Client: Which surface does this nanobody cover on its target, an antibiotic biosynthesis monooxygenase from Bacillales?

Target: MHIIHAHIHVKEEKRDAFLEEVKPLITGSQAEEGNITYRLYEDTEAPNQFVMLEEWVDQKAIDIHNETEHFKNFGKKAKDYFKQAPEVKVFAVTEQ

Starting binder: EVQLVESGGGLVQAGGSLRLSCVASGIDVSKTQLAWYRQPPGNERDWVATILYDFEYYADSVKGRFTVSRDNAKNTLYLQMNSLEPEDTATYYCWDNQHDIWGQGTLVTVSS

Predicted complex (target, then binder):
């Protein structure tokens, strides 16, 4: 299993647009066969700072996800919404 | 272990161009979030550009002048710097976000 934390810093004036445009990404990602979890959370102490918590069965599932239309379409718009590049960390884990 | 080695720095006149390279080992450049940072003399490191999957992000100060790219066959990250200004003078570093590993840096000096 692979866990991804994608930290996302959204411009204040772009918050509402980001939250609408991210919906197809979330729905499409949750529909992928290799997806276990795909959920967006916001820092309660820092508005417009989000994390996408993702759980995938393996690296192949992540590689497939990165080629999907819903991922690519969102990424093309990302520079309009973000203060800076997202910060993405990937962890290979074994459930206990 | 992850290692990053920058090269391609040098002295260039304002308006000139340079291409920096960052050769990676221990990671797959095609699947890793990599970034360029720069440290001007006497200042802190500033973010320059990031490549994340197939997407490129740029600091406002370099947009339209700098291009980040990679060559997966050579496992190498590039920074093409055009229309260089004296304010671009800095040591340029390659950074691996996942492992928090930095290269040793390459010095770029832009003269008037």
């Amino acid at each position: 299993m692979h866990i991804i934390h994608a930290h996302i810093h959204v411009k204040e004036e772009k918050r509402d647009a980001f939250l609408e445009e991210v919906k197809p990404l979330i729905t499409g990602s949750q529909a992928e066969e290799g997806n276990i979890t795909y959920r967006l959370y916001e820092d309660t102490e820092a508005p417009n700072q989000f994390v996408m918590l993702e759980e995938w069965v393996d690296q192949k599932a992540i590689d497939i996800h990165n080629e999907t239309e819903h991922f690519k379409n969102f990424g093309k718009k990302a520079k309009d919404y973000f203060k800076q590049a997202p910060e993405v960390k990937v962890f290979a884990v074994t459930e206990q | 272990e992850v290692q990053l080695v920058e090269s391609g720095g040098g002295l260039v006149q304002a308006g000139g161009s340079l291409r920096l390279s960052c050769v990676a080992s221990g990671i797959d450049v095609s699947k890793t979030q990599l970034a360029w940072y720069r440290q001007p003399p006497g200042n802190e490191r500033d973010w320059v550009a990031t490549i994340l999957y197939d997407f490129e992000y740029y600091a406002d100060s370099v947009k339209g002048r700098f291009t980040v790219s990679r060559d997966n066959a050579k496992n190498t990250l590039y920074l093409q710097m055009n229309s260089l200004e004296p304010e671009d003078t800095a040591t340029y570093y390659c950074w691996d976000n996942q492992h928090d590993i930095w290269g040793q840096g390459t010095l770029v000096t832009v003269s008037s």

Consultant: It covers a helical stretch, the following loop and a strand with exposed backbone. All structures and outcomes here are computed rather than measured, so real binding may differ. Numbering is sequential along each chain, without an antibody scheme. Each round makes swaps in the best design so far, the baseline.

Client: Is Q33→Y, in CDR1, worth synthesizing for tighter binding?

Consultant: No, it is predicted to bind worse. The glutamine hydrogen-bonds to the backbone of target P86 and V88. Tyrosine only rests against V88, and binder L52 loses its contact there. Packing seems a poor substitute for those bonds.

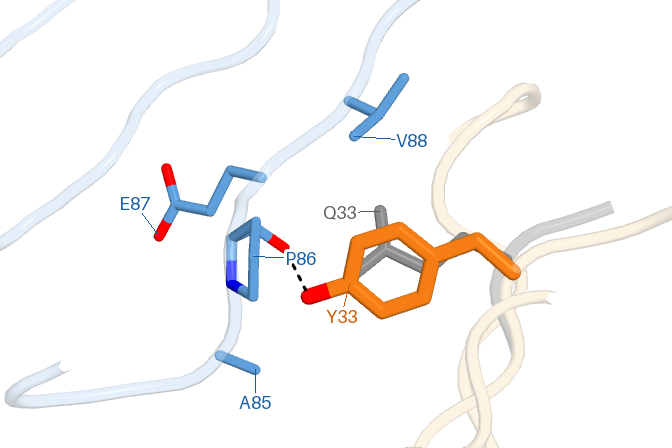
Q33→Y, with the old side chain gray, the new one orange and target A85 to V88 blue. Only one of the repeated predictions is pictured each time, with dashes for its possible hydrogen bonds; some don't hold up in repeat predictions, and the text doesn't count them.

Client: Does Y53→N/Y57→W, in CDR2, compromise binding?

Consultant: Yes, modelled binding suffers. Binder Y53 lies against target N66 and F71, whereas the shorter asparagine just grazes F71. At binder position 57, tryptophan keeps target A85 and P86 but trades F82 for K79 and Q84. Lost aromatic cover on the helix may matter, though either swap could be responsible.

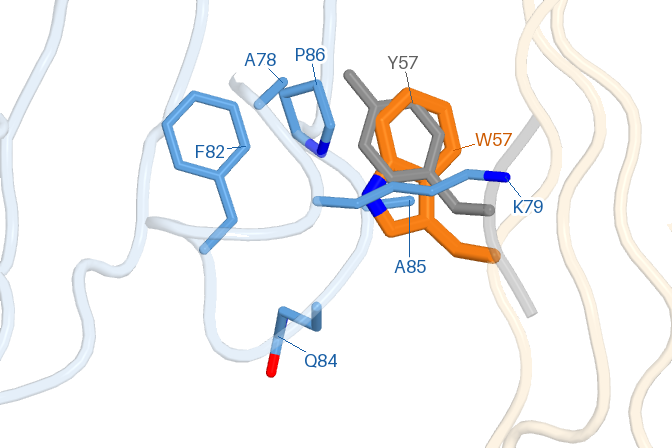
Y57→W among target K79, F82, Q84, A85 and P86.

Client: Does F55→L/Y57→R, also in CDR2, improve binding?

Consultant: No, predicted binding gets worse, and the pose changes. Binder position 55 leaves target F71 and G75 for the stretch from A78 to A85, while the arginine bonds to the backbone of target A85 and P86. The two rings may help hold the original orientation.

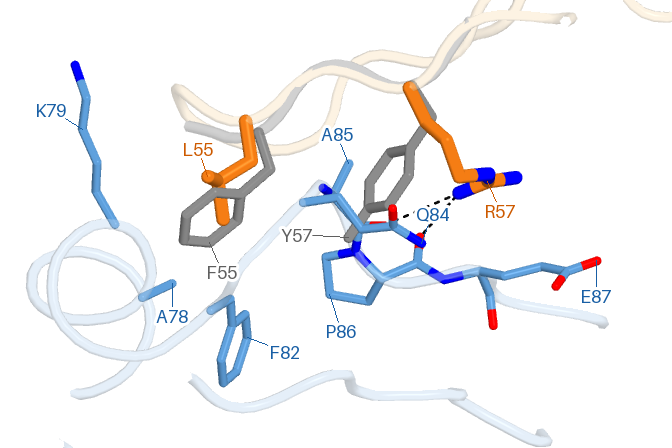
F55→L/Y57→R near target K79, F82, A85 and P86, with the old binder laid onto the new pose.

Client: Is the L52→Y version a better binder than the baseline?

Consultant: No, it is expected to be poorer. This CDR2 leucine touches target P86 and V88. Tyrosine keeps only V88, and neighbouring binder Y53 comes off target F71, suggesting that the ring fits awkwardly.

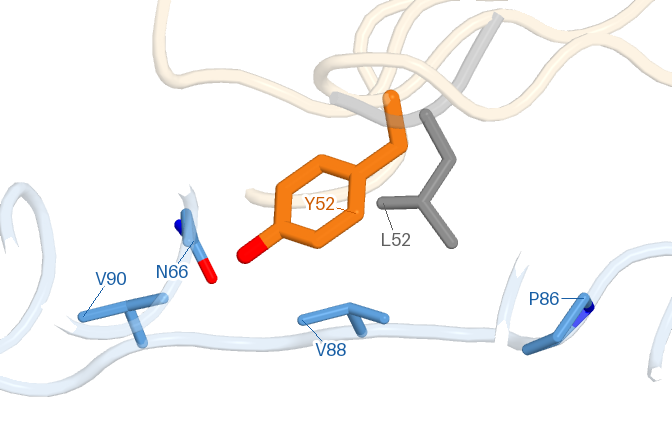
L52→Y beside target N66, P86, V88 and V90.

Client: How does F55→Y alter recognition of the target?

Consultant: Predicted recognition is about unchanged. The ring shifts from target F71 and G75 to K79, and binder D54 no longer sits near the like charge of target E67. Gains and losses may cancel, and the starting design remains the baseline.

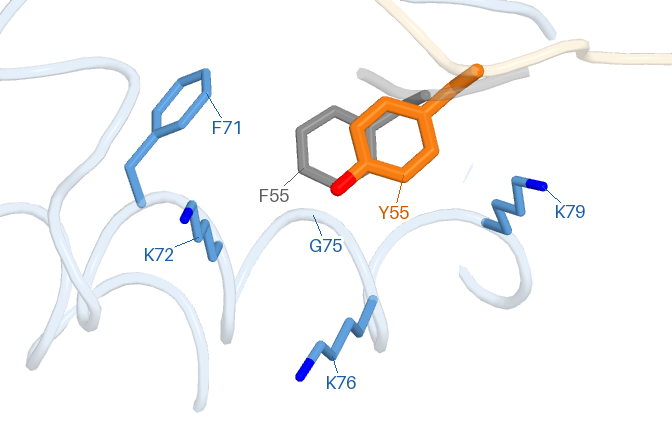
F55→Y alongside target F71, G75 and K79.

Client: Is Q33→V worse at binding than the baseline?

Consultant: Yes, it is computed to be worse. Valine touches target V88, but its side chain cannot hydrogen-bond to the strand. Since a small replacement and a large one both fall short, glutamine's polar tip probably matters more than size.

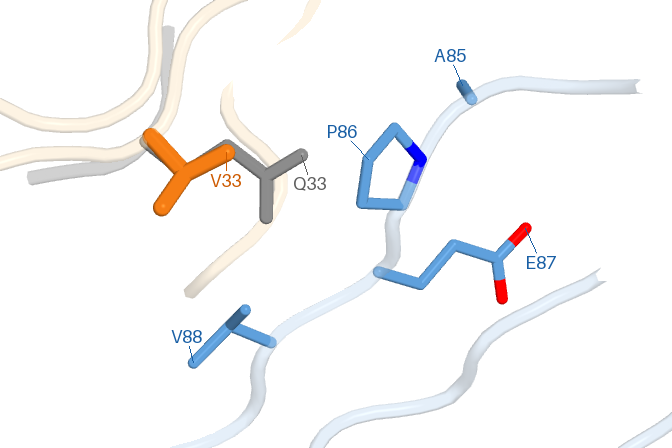
Q33→V opposite target P86 and V88.

Client: Is L52→Y/N97→L worth making?

Consultant: No, weaker binding is predicted. The tyrosine again misses target P86. In CDR3, leucine gives up asparagine's bond to the backbone of target V88 and leans on E87 and V88 instead. L52→Y is unfavorable alone, so the leucine's own effect is unclear.

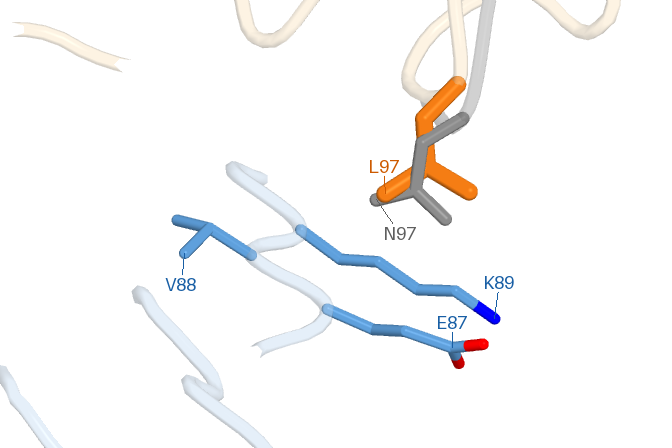
N97→L beside target E87, V88 and K89.

Client: Does T50→I, in CDR2, compromise binding?

Consultant: No, it is a predicted improvement and joins the baseline. Both side chains touch target A85, but the more hydrophobic isoleucine plausibly suits that methyl group better. Binder Y57 also gains a bond to the backbone of target G75, and framework D60 a salt bridge with target K11. Some contacts go, including binder Q33's bond to target P86.

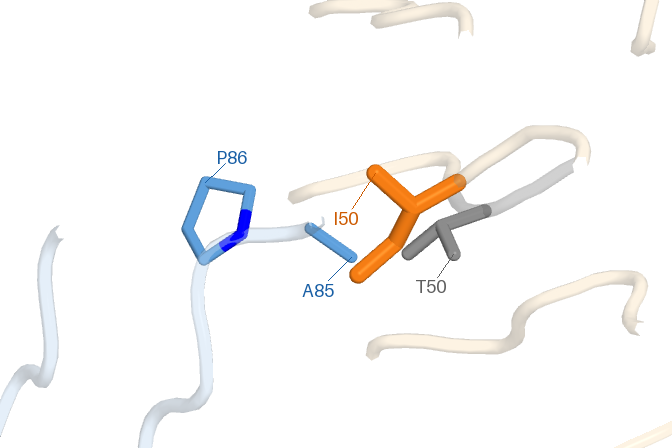
T50→I next to target A85 and P86.

Client: Does I50→F/Y57→F improve binding?

Consultant: No, modelled binding is far worse. Binder F57 still meets target A78, K79 and F82, but lacks the hydroxyl for bonding to G75. Binder F50 spreads onto target P86, while binder L52 loses target V88. The missing bond, crowding or both could be responsible.

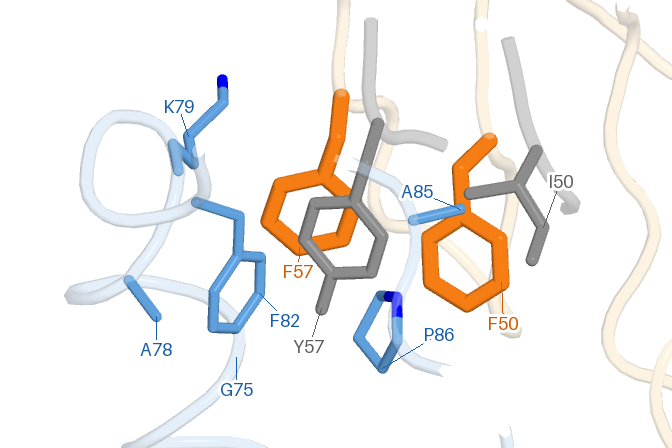
I50→F/Y57→F with target G75, K79, F82, A85 and P86.

Client: Is the D54→Q/W95→R version a better binder?

Consultant: Yes, it is predicted to be better, and both swaps carry forward. In CDR2, glutamine removes a negative charge near target E67 and bonds to the backbone of target N66. In CDR3, arginine forms a salt bridge with target E87, which tryptophan merely touches. Both suit these acidic surroundings, so neither earns sole credit.

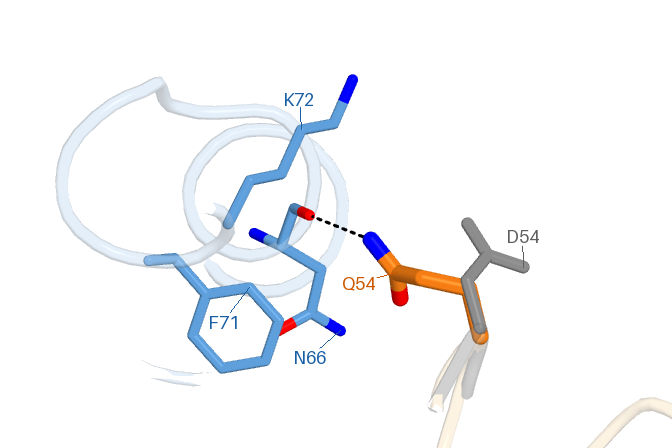
D54→Q near target N66, F71 and K72.

Client: How does L52→M/F55→S alter recognition?

Consultant: It worsens greatly in the prediction. Binder F55 covers target K72, G75 and K76, whereas serine only brushes the latter two. Methionine keeps target P86 but misses V88, and binder Q33 loses its bond to V88 too. The grip apparently loosens on both helix and strand.

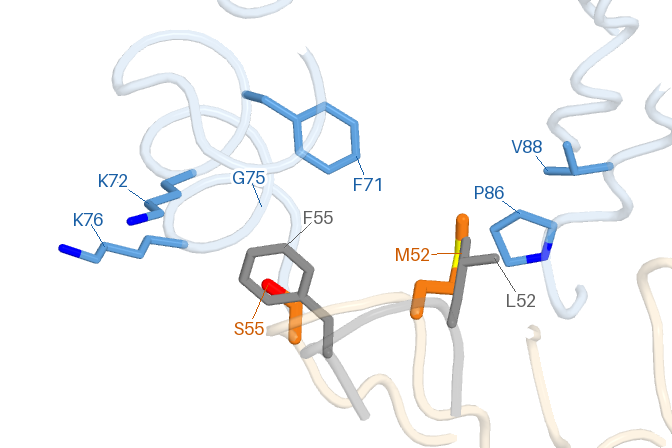
L52→M/F55→S with target K72, G75, K76, P86 and V88.

Client: Is Q33→W/Y53→T worse than the baseline?

Consultant: Yes, it is expected to bind worse. Tryptophan lies on target P86 and V88 without glutamine's hydrogen bond, and binder L52 loses both residues, perhaps crowded out. Threonine keeps target N66 but does not reach F71.

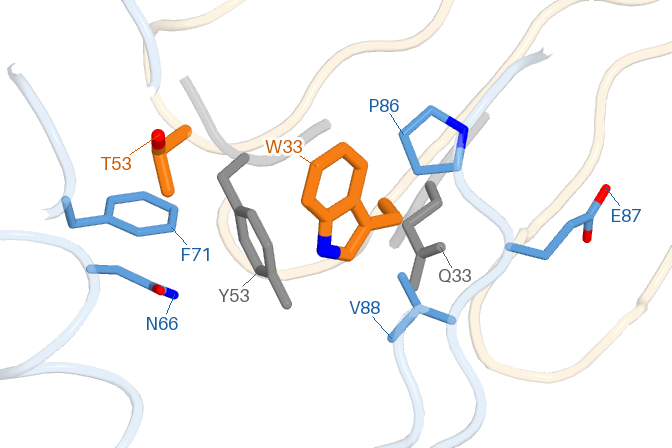
Q33→W/Y53→T among target N66, F71, P86 and V88.

Client: Is E56→G, in CDR2, worth synthesizing?

Consultant: No, predicted binding is far worse. This residue's backbone bond to target K79 survives, so its own contacts don't explain the drop. Glycine may make the loop too flexible, which would fit binder W47 losing target F82 and binder L52 losing target V88.

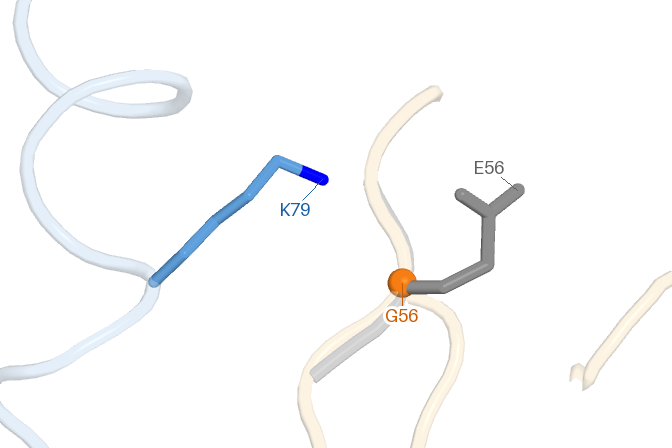
E56→G beside target K79.

Client: Does Q54→F/F55→E compromise binding?

Consultant: Yes, severely, according to the prediction. Binder F54 contacts target N66, E67 and K72 but forfeits the bond to N66. Binder E55 gains a salt bridge with target K79, while framework K63 loses one with target D80. A new charge pair may not repay removing the ring over target G75.

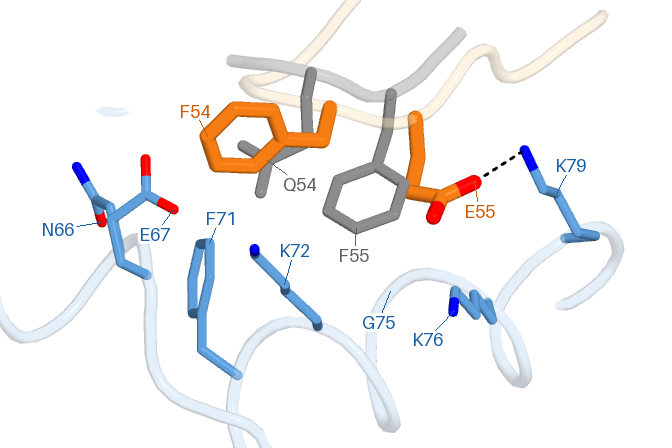
Q54→F/F55→E along target N66, E67, K72, G75 and K79.

Client: Does L52→W/D100→W improve binding?

Consultant: No, computed binding is far worse. Binder W52 trades target P86 for F71. In CDR3, D100 hardly reaches target K89, whereas W100 rests on it and bonds to the backbone of target V88. Yet binder Q33 loses V88 entirely, so the large rings may displace more useful contacts than they add.

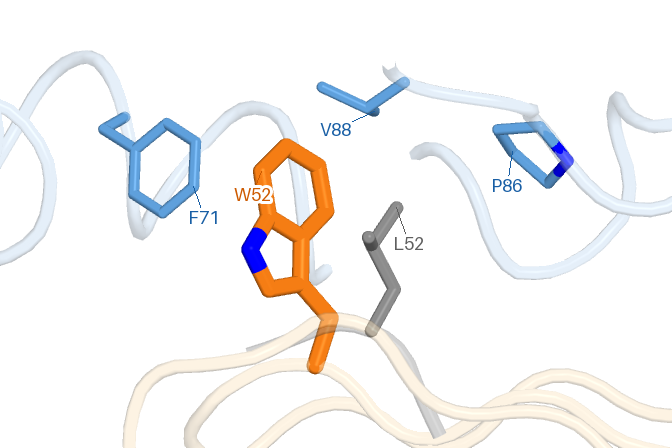
L52→W near target F71, P86 and V88.

Client: Is the Q33→M/F55→Y version a better binder?

Consultant: No, it is predicted to be much poorer. Methionine touches target V88 without the hydrogen bond, tyrosine keeps target K72 but leaves G75 and K76, and binder L52 loses target P86 and V88. F55→Y alone is neutral in an earlier round, which casts suspicion on methionine, though that baseline differs.

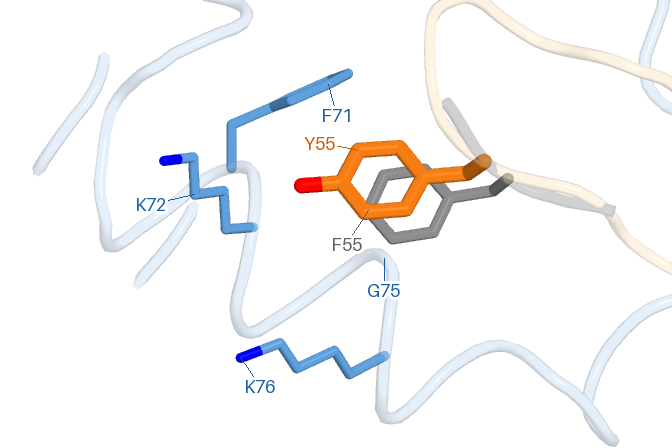
F55→Y beside target F71, K72, G75 and K76.

Client: How does L34→I/N97→H alter recognition?

Consultant: Predicted recognition improves, and both swaps are kept. Binder N97 has a backbone bond to target K89 in this baseline; histidine instead bonds to the backbone of target P86 and lies against E87. Framework W47 gains a bond to the backbone of target K83. Position 34, in CDR1, has no steady target contact either way, but could contribute indirectly.

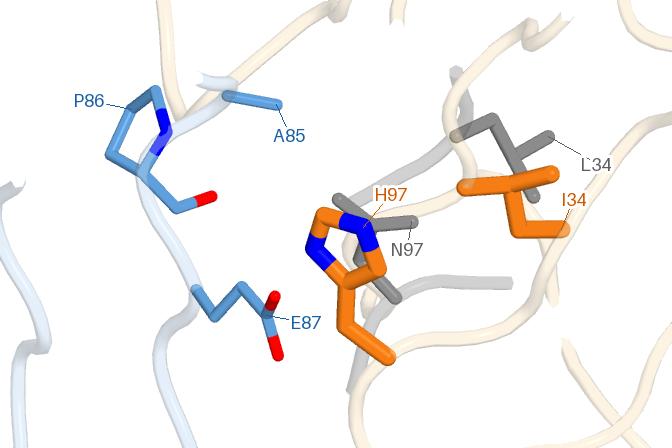
L34→I/N97→H with target A85, P86 and E87.

Client: Which design comes out best overall?

Consultant: The one carrying L34→I/T50→I/D54→Q/W95→R/N97→H. It is predicted to bind far better than the start, with a confidently modelled interface.

Final binder: EVQLVESGGGLVQAGGSLRLSCVASGIDVSKTQIAWYRQPPGNERDWVAIILYQFEYYADSVKGRFTVSRDNAKNTLYLQMNSLEPEDTATYYCRDHQHDIWGQGTLVTVSS

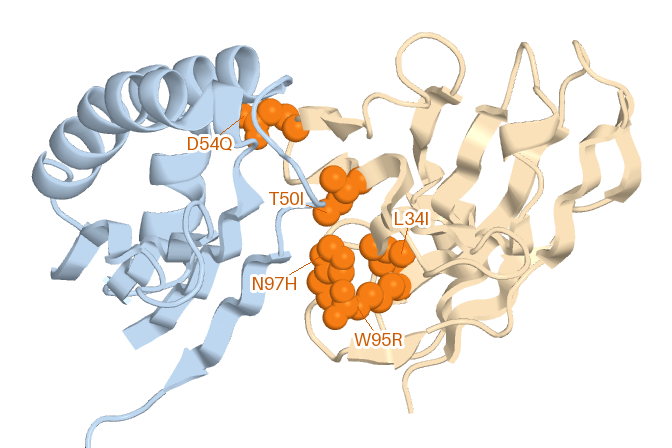
The whole final complex, with the target pale blue, the binder pale orange and side chains that differ from the start as orange spheres.

Client: So what does this target want from a binder?

Consultant: On the helix, the predictions favor CDR2 aromatics: Y53 against target N66 and F71, F55 over target F71, K72, G75 and K76, and Y57 bonding to the backbone of target G75. Beside target P86 and V88, they favor medium-sized aliphatic side chains, binder I50 and L52.

Around that core, they favor partners for exposed backbone: binder Q54, W47, H97 and Q98 meet target N66, K83, P86 and V90 respectively. Opposite charges pair binder R95, D60 and K63 with target E87, K11 and D80. Binder Q33 is worth keeping, since every variant replacing it fares worse, although in the final model it only rests against target V88.

The predictions argue against large rings at binder position 52, glycine at 56, and combinations that strip the ring from 53 or 55 or the hydroxyl from 57. An acid facing target E67 is probably best avoided too, as is adding a contact that dislodges its neighbours.